# Substitutions in an antibody Fv against an Oscillospiraceae RNA-binding protein

Target, an RNA-binding protein from Oscillospiraceae: MELKGVVAKSAAGHDKDSFYLVVRDDGEFCYIADGRRRKLEKPKRKNKKHLKPTKTVVDVSSVKTDKQLRGILKAFNNSSEED

Starting Fv, numbered sequentially along each chain: VH: DVQLQESGPSLVKPSQTLSLTCSVTGDSITSNGWSWIRKFPGNRLEYMGYVNFEGDTSYNPSLKSRISITRDTSKNQYYLDLNSVTTEDTATYYCANYLVAYWGQGTLVTVSA VL: DIVLTQSPATLSVTPGNSVSLSCRASQSVSYWLHWYQQKSHESPRLLIKAVDDRESGIPSRFSGSGSGTDFTLSINSVETEDFGMYFCQQMYKDPVTFGGGTKLEIK

Backbone model:
């Protein structure tokens, strides 16, 4: 399944336990951004095996700025311990 | 709240095309992706395919020559067409969203001469 | 295709007892393993997403665990409303596939 638009949590590396939007999926790798450390203009390449999906899908073409992306991810990232 | 409702014939003859409609309420069809899933007698589930929010499709290879998933954004509906059916296509058909978090009620389609 | 093998096919349990349902994948599915419940005459319902993430509104007696190829759905103190079919699903590799299901029934 193509993952473009999926909101997922990273399970590995420096990005561990934070939530990201998959902005591109080329079949082997996903490209993730959060509008903070991983900005839309420079998404990080991530192996799909290191991602933990949520049920949330976003239309990536509607996300134009890092500020919009931070807003979308706010409910996921800001409430990590307050879930 | 998003609701999905299947509609279409309950009986289809072999060699015909099975055509089903999923009506989506509570969300725009273009703001999500949408799937078709079927459950055979004996409780076997098969993921048939999806259409994404850009209108691109992906189909289960077991069905790729027979299946078409389309949508009509003006009606907020998406469709399943399954060509050249046999009795082995008898199943309950479900619409669902892209990540399969929400399911329709299901509609039983029987393929019989 | 990734084959998901669920065992046992049928599990008989007295209400109040705890059970574990197994799902084994033919190759790694990482965290992309979900659990669904389907009661008679109902549509499937998402229970657990991403191995261990319980869906909102699902009772805490349901929990998921496992990794890679071996996954378990645990139900502590089964209630009469829990009887029905349970399916695992992977969305790691196309095509998306489901397990054959486990029927949970009253002993």
């Amino acid at each position: 399944m193509e993952l473009k638009g999926v909101v997922a949590k990273s399970a590995a590396g420096h990005d561990k336990d934070s939530f990201y939007l998959v902005v591109r999926d080329d079949g082997e790798f996903c490209y993730i951004a959060d509008g903070r450390r991983r900005k839309l203009e420079k998404p990080k390449r991530k192996n799909k095996k290191h991602l933990k999906p949520t049920k949330t899908v976003v239309d990536v073409s509607s996300v134009k700025t890092d500020k919009q992306l931070r807003g979308i991810l706010k409910a996921f990232n800001n409430s990590s311990e307050e879930d | 709240d998003v609701q999905l409702q299947e509609s279409g014939p309950s009986l289809v003859k072999p060699s015909q095309t099975l055509s089903l409609t999923c009506s989506v309420t509570g969300d725009s069809i273009t703001s999500n992706g949408w799937s078709w899933i079927r459950k055979f007698p004996g409780n076997r589930l098969e993921y048939m395919g999806y259409v994404n929010f850009e209108g691109d499709t992906s189909y289960n290879p077991s069905l790729k020559s027979r299946i078409s998933i389309t949508r009509d954004t003006s009606k907020n509906q998406y469709y399943l067409d399954l060509n050249s059916v046999t009795t082995e296509d008898t199943a309950t058909y479900y619409c669902a969203n892209y990540l399969v978090a929400y399911w329709g009620q299901g509609t039983l389609v029987t393929v019989s001469a | 295709d990734i084959v998901l093998t669920q065992s046992p096919a049928t599990l008989s349990v007295t209400p109040g007892n705890s059970v574990s349902l197994s799902c084994r994948a033919s190759q790694s599915v990482s965290y992309w393993l979900h659990w669904y419940q389907q009661k008679s005459h109902e549509s499937p319902r998402l229970l657990i997403k991403a191995v261990d993430d319980r869906e909102s509104g699902i009772p805490s007696r349901f929990s998921g665990s496992g990794s890679g190829t071996d996954f378990t759905l645990s139900i502590n103190s089964v209630e009469t409303e829990d009887f029905g079919m349970y399916f695992c699903q992977q969305m790691y590799k196309d095509p998306v596939t489901f397990g054959g299901g486990t029927k949970l029934e009253i002993k």

All structures and changes in binding described here were predicted, not measured.

## Heavy-chain L99N and light-chain Y31R

Heavy-chain Leu99, in CDR-H3, packed against target Val6, Lys55 and Val57, and light-chain Tyr31, in CDR-L1, against target Ala11 and Lys52. The predicted effect of L99N/Y31R on binding was strongly unfavorable. The mutant could not be placed reliably. A polar amide between valines, or a positive charge beside a lysine, may have been responsible.

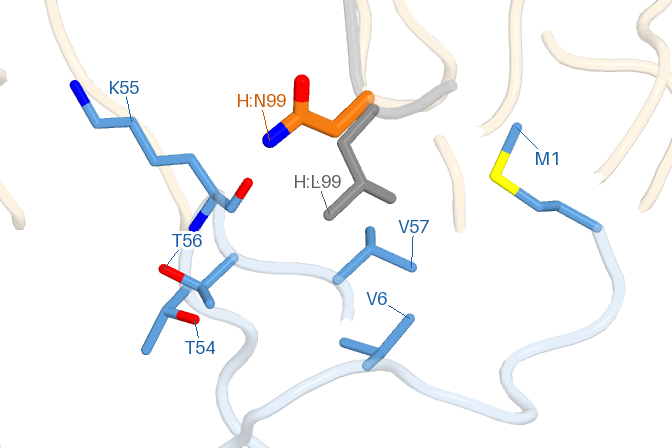
Heavy-chain L99N overlaid on the earlier pose near target Val6, Lys55 and Val57, with the old side chain gray, the new one orange and target residues blue. Each close-up shows one of several predicted models, with close polar atoms joined by dashes; the discussion ignores those that don't recur across predictions.

## Light-chain W32F/D52N

Light-chain Trp32 contacted target Leu3, Lys48, Leu51 and Pro53 and hydrogen-bonded to the Lys48 and Leu51 backbones. Light-chain Asp52, in CDR-L2, formed a salt bridge with target Lys52. The modelled interaction gained strength over the starting design, and W32F/D52N became the running best.

Phe32 kept all four packing partners without the hydrogen bonds, suggesting that ring packing mattered more. Asn52 hydrogen-bonded to target Lys52, while light-chain Asp53 took over the salt bridge.

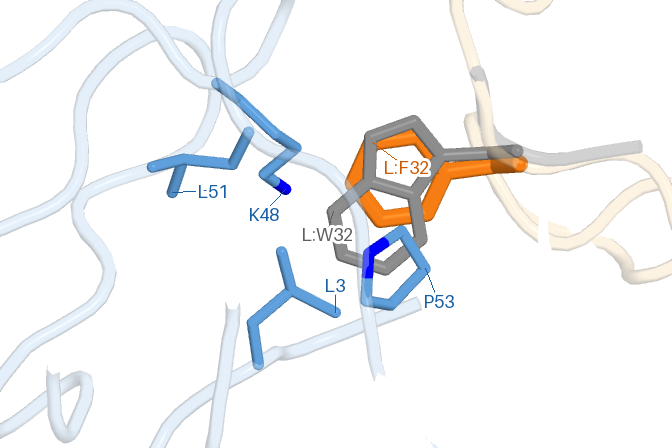
Light-chain W32F with target Leu3, Lys48, Leu51 and Pro53.

## Heavy-chain F53Y and light-chain Y31I

Heavy-chain Phe53, in CDR-H2, lay against target Val57, Val58 and Asp59, and light-chain Tyr31 against target Ala11 and Lys52. For predicted binding, F53Y/Y31I was very harmful. No dependable structure emerged to distinguish the cost of the added hydroxyl from that of the lost ring.

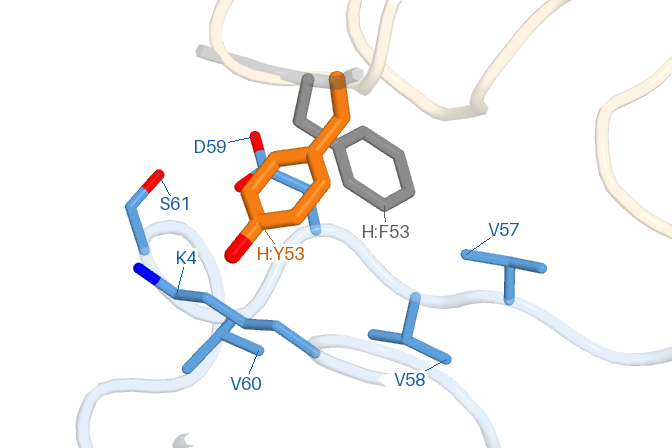
Heavy-chain F53Y overlaid on the earlier pose near target Val57, Val58 and Asp59.

## Heavy-chain L99M and light-chain D94M

Heavy-chain Leu99 touched target Val6, Lys55 and Val57, while light-chain Asp94, in CDR-L3, hydrogen-bonded to the backbone of target Met1. The sequence containing L99M/D94M was predicted to bind more tightly and was carried forward as the running best.

Met99 exchanged Val57 for Pro53, perhaps through its longer, flexible side chain, and Met94 packed against target Met1. Light-chain Tyr92 gained a backbone hydrogen bond to Met1, although the light-chain Asp53 salt bridge disappeared. Either methionine could have supplied the benefit.

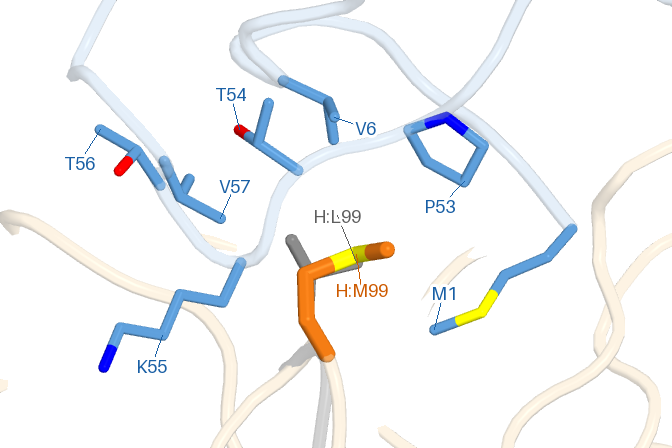
Heavy-chain L99M with target Val6, Pro53, Lys55 and Val57.

## Heavy-chain A101W and light-chain S30E

Heavy-chain Ala101 touched target Lys55. Light-chain Ser30 packed against target Lys49 and hydrogen-bonded to its backbone. According to the prediction, A101W/S30E made the binder much worse at holding the target. Its placement was uncertain, but tryptophan may have been too bulky, and glutamate lacked serine's hydrogen-bond donor.

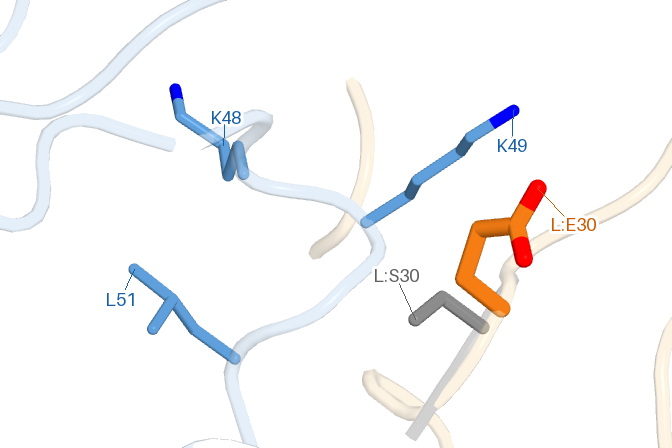
Light-chain S30E with target Lys48, Lys49 and Leu51.

## Heavy-chain N52K/Y98A

Heavy-chain Asn52 hydrogen-bonded to target Glu2. Heavy-chain Tyr98, in CDR-H3, contacted target Met1 and Val57 and hydrogen-bonded to the Glu2 backbone. With N52K/Y98A, predicted affinity fell sharply. The new lysine formed a salt bridge with Glu2, but Ala98 only grazed Met1. The charge pair probably could not compensate for the missing tyrosine.

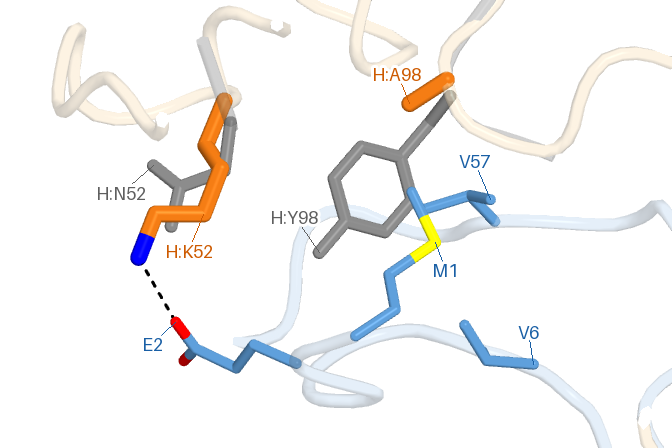
Heavy-chain N52K/Y98A with target Met1, Glu2 and Val57.

## Heavy-chain F53Y/M99L

In the running best, heavy-chain Phe53 covered target Lys4, Gly5, Val57, Asp59 and Val60, and heavy-chain Met99 touched target Val6, Pro53 and Lys55. The computed effect of F53Y/M99L was unfavorable. Tyr53 lost Lys4 and Val60, and Leu99 moved back from Pro53 to Val57. Reduced packing at either site could explain the decline.

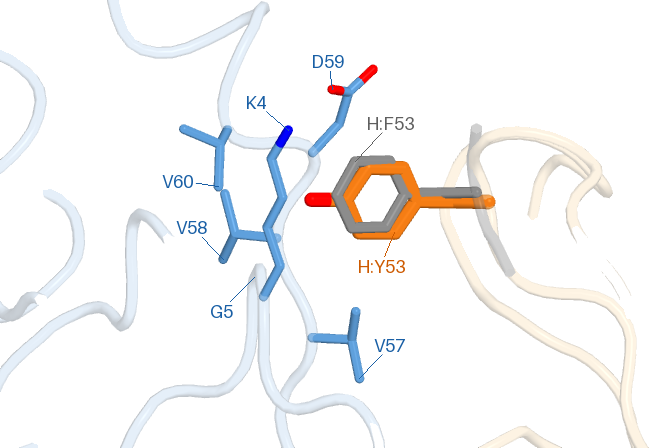
Heavy-chain F53Y with target Lys4, Gly5, Val57, Asp59 and Val60.

## Heavy-chain M99I and light-chain K93L

Heavy-chain Met99 reached target Val6, Pro53 and Lys55, whereas light-chain Lys93 only brushed target Met1. The modelled interaction of M99I/K93L lost considerable strength against the running best. Leu93 remained peripheral, and Ile99 contacted Lys55 and Val57 but neither Val6 nor Pro53. Hydrophobicity alone therefore seemed insufficient at heavy-chain position 99.

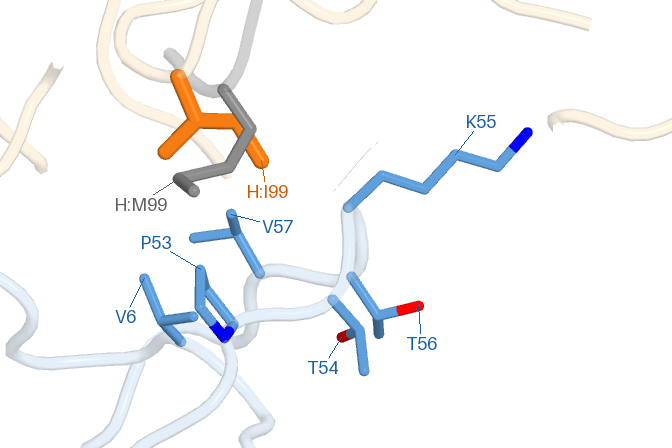
Heavy-chain M99I with target Val6, Pro53, Lys55 and Val57.

## Heavy-chain N32H/Y98L

Heavy-chain Asn32, in CDR-H1, packed against target Val57, and heavy-chain Tyr98 engaged target Met1, Glu2 and Val57. N32H/Y98L was predicted to be highly detrimental to binding. His32 scarcely reached Val57, Leu98 scarcely reached Met1, and the hydrogen bond to the Glu2 backbone was gone. Leucine apparently lacked the reach and hydroxyl of tyrosine.

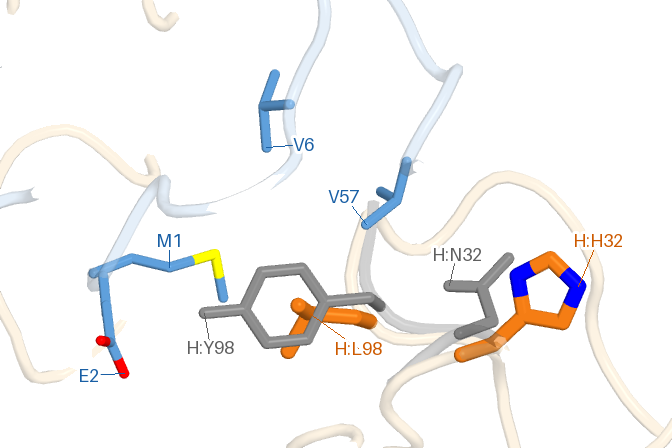
Heavy-chain N32H/Y98L with target Met1, Glu2 and Val57.

## Heavy-chain M99E and light-chain E55K

Heavy-chain Met99 packed against target Val6, Pro53 and Lys55, and light-chain Glu55 formed a salt bridge with that same lysine. The M99E/E55K sequence was expected to bind far more loosely. No reliable complex was obtained. The substitutions would have put a charge into a largely nonpolar site and turned an attractive pair into a repulsive one.

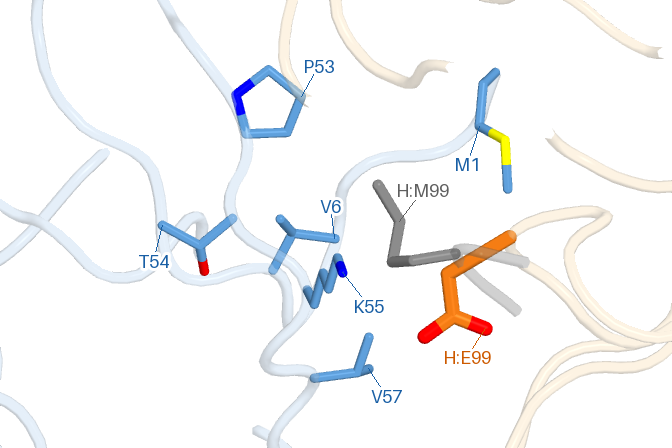
Heavy-chain M99E with target Val6, Pro53 and Lys55.

## Heavy-chain T30S/F53D

Heavy-chain Thr30 made marginal contact with target Asp59, one of the residues covered by heavy-chain Phe53. In the prediction, T30S/F53D left the binder much less able to hold the target. Ser30 had no stable contact, and Asp53 sat close to the like-charged Asp59. Repulsion and lost aromatic packing were the likely causes.

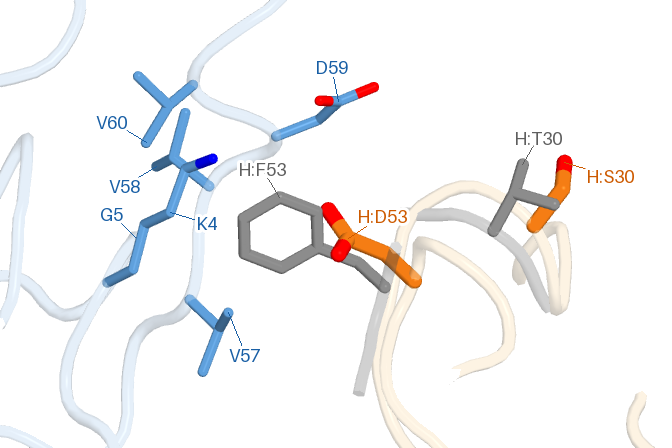
Heavy-chain T30S/F53D with target Val57, Asp59 and Val60.

## Heavy-chain Y98H and light-chain Y31M

Heavy-chain Tyr98 engaged target Met1, Glu2 and Val57, and light-chain Tyr31 rested on target Ala11, Leu51 and Lys52. As a result of Y98H/Y31M, computed affinity decreased steeply. The binding geometry was unresolved, so the loss could not be assigned to either tyrosine.

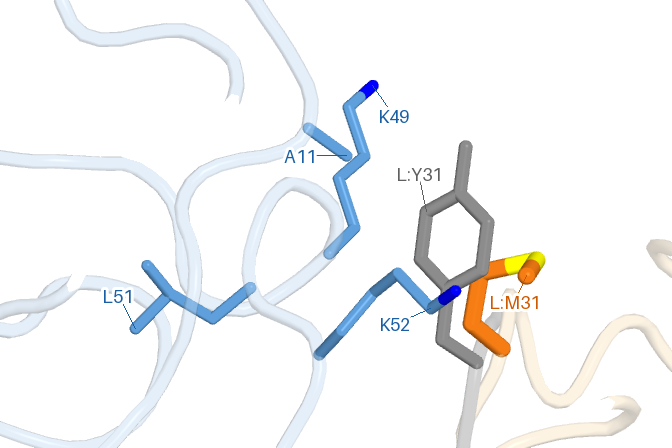
Light-chain Y31M overlaid on the earlier pose near target Ala11, Leu51 and Lys52.

## Heavy-chain Y50I and light-chain Y31L

Heavy-chain Tyr50 packed against target Met1, and light-chain Tyr31 against target Ala11, Leu51 and Lys52. The predicted effect of Y50I/Y31L was markedly unfavorable, and no trustworthy structure resulted. Branched aliphatic side chains may have been poor replacements for flat rings at one or both sites.

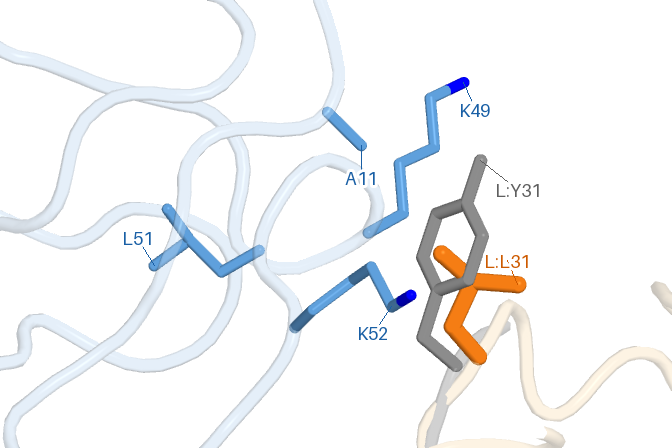
Light-chain Y31L overlaid on the earlier pose near target Ala11, Leu51 and Lys52.

## Heavy-chain S31T/M99P

Heavy-chain Ser31 lightly touched target Val57 and Asp59, while heavy-chain Met99 contacted target Val6, Pro53 and Lys55. The modelled interaction of S31T/M99P was far weaker than that of the running best. Thr31 stayed marginal, and Pro99 packed only against Val57. Proline was probably too short and may have distorted CDR-H3, since neighboring Tyr98 lost its Val57 contact.

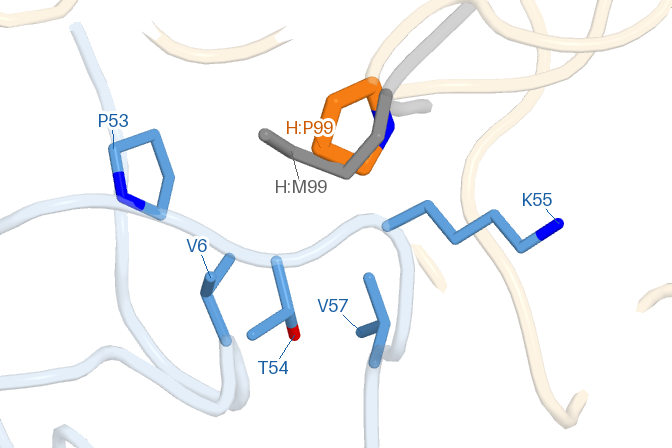
Heavy-chain M99P with target Val6, Pro53, Lys55 and Val57.

## Heavy-chain Y98V and light-chain F32Y

Heavy-chain Tyr98 engaged target Met1, Glu2 and Val57, and light-chain Phe32 packed against target Leu3, Lys48 and Pro53. For predicted binding, Y98V/F32Y was harmful. Tyr32 kept its packing and added hydrogen bonds to the target Lys48 and Leu51 backbones, but Val98 retained only Met1. The losses at position 98 probably outweighed any benefit from the new bonds.

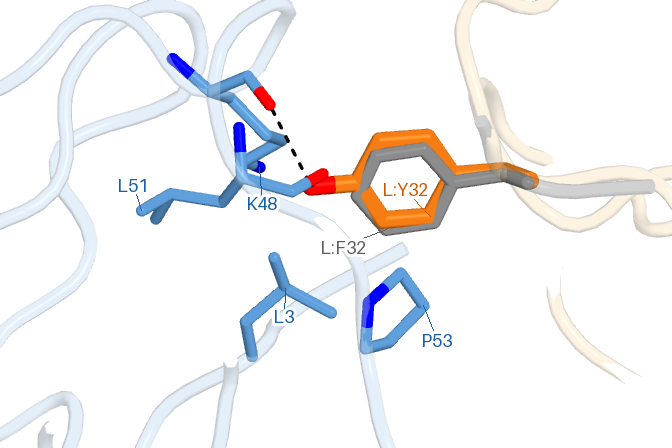
Light-chain F32Y with target Leu3, Lys48, Leu51 and Pro53.

## Light-chain A50L/M91L

Light-chain Ala50 sat against target Lys52 and Pro53, and light-chain Met91 against target Met1. The sequence containing A50L/M91L was predicted to bind much more loosely. It could not be positioned with confidence, though crowding by leucine at the alanine site was a plausible cause.

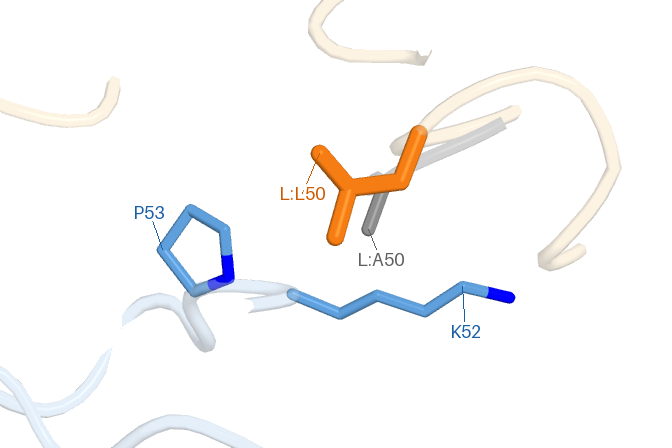
Light-chain A50L with target Lys52 and Pro53.

## Heavy-chain E54S and light-chain F32W

Heavy-chain Glu54 formed a salt bridge with target Lys4, despite lying near target Glu2. Light-chain Phe32 contacted target Leu3, Lys48 and Pro53. According to the prediction, E54S/F32W made the binder far worse at holding the target. Ser54 made no lasting contact, and Trp32 hydrogen-bonded to the Leu51 backbone but lost Lys48. Because tryptophan had been tolerated in the starting design, the missing salt bridge probably contributed.

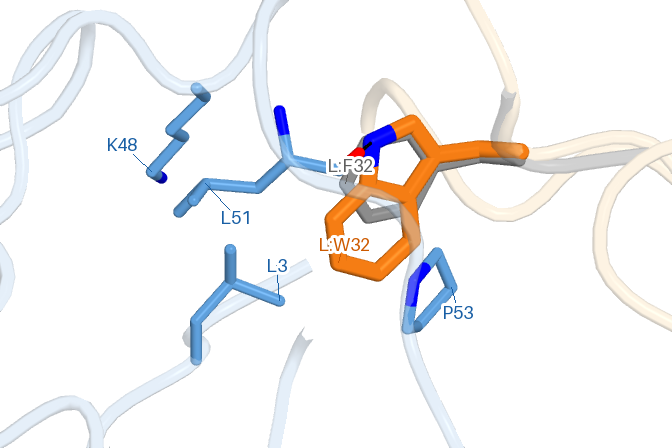
Light-chain F32W with target Leu3, Lys48, Leu51 and Pro53.

## Final design and target preferences

The overall best combined heavy-chain L99M with light-chain W32F/D52N/D94M. It had a confidently modelled interface and far better predicted binding than the starting design.

Final sequence: VH: DVQLQESGPSLVKPSQTLSLTCSVTGDSITSNGWSWIRKFPGNRLEYMGYVNFEGDTSYNPSLKSRISITRDTSKNQYYLDLNSVTTEDTATYYCANYMVAYWGQGTLVTVSA VL: DIVLTQSPATLSVTPGNSVSLSCRASQSVSYFLHWYQQKSHESPRLLIKAVNDRESGIPSRFSGSGSGTDFTLSINSVETEDFGMYFCQQMYKMPVTFGGGTKLEIK

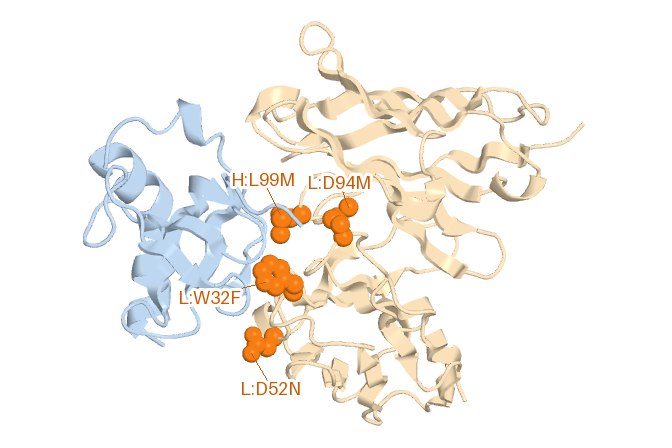
The final complex, with the target pale blue, the binder pale orange and the side chains that differ from the start as orange spheres.

Because substitutions came in pairs, preferences at single positions remained inferences. On the heavy chain, the predictions favored Tyr98 spanning target Met1, Glu2 and Val57, Phe53 covering the patch around Val57 and Val60, and flexible, nonpolar Met99 reaching Val6 and Pro53. On the light chain, they favored Tyr31 over target Ala11, Leu51 and Lys52, and Phe32 against Leu3, Lys48 and Pro53. Target Met1 was best surrounded by hydrophobic groups, including heavy-chain Tyr50 and light-chain Met91 and Met94.

The favored polar contacts paired heavy-chain Glu54 with target Lys4, light-chain Glu55 with target Lys55, and light-chain Asn52 with target Lys52. The predictions argued against removing the interface rings, placing polar, beta-branched or proline residues at heavy-chain 99, enlarging heavy-chain Ala101 or light-chain Ala50, and introducing like charges beside target Asp59 or the target lysines.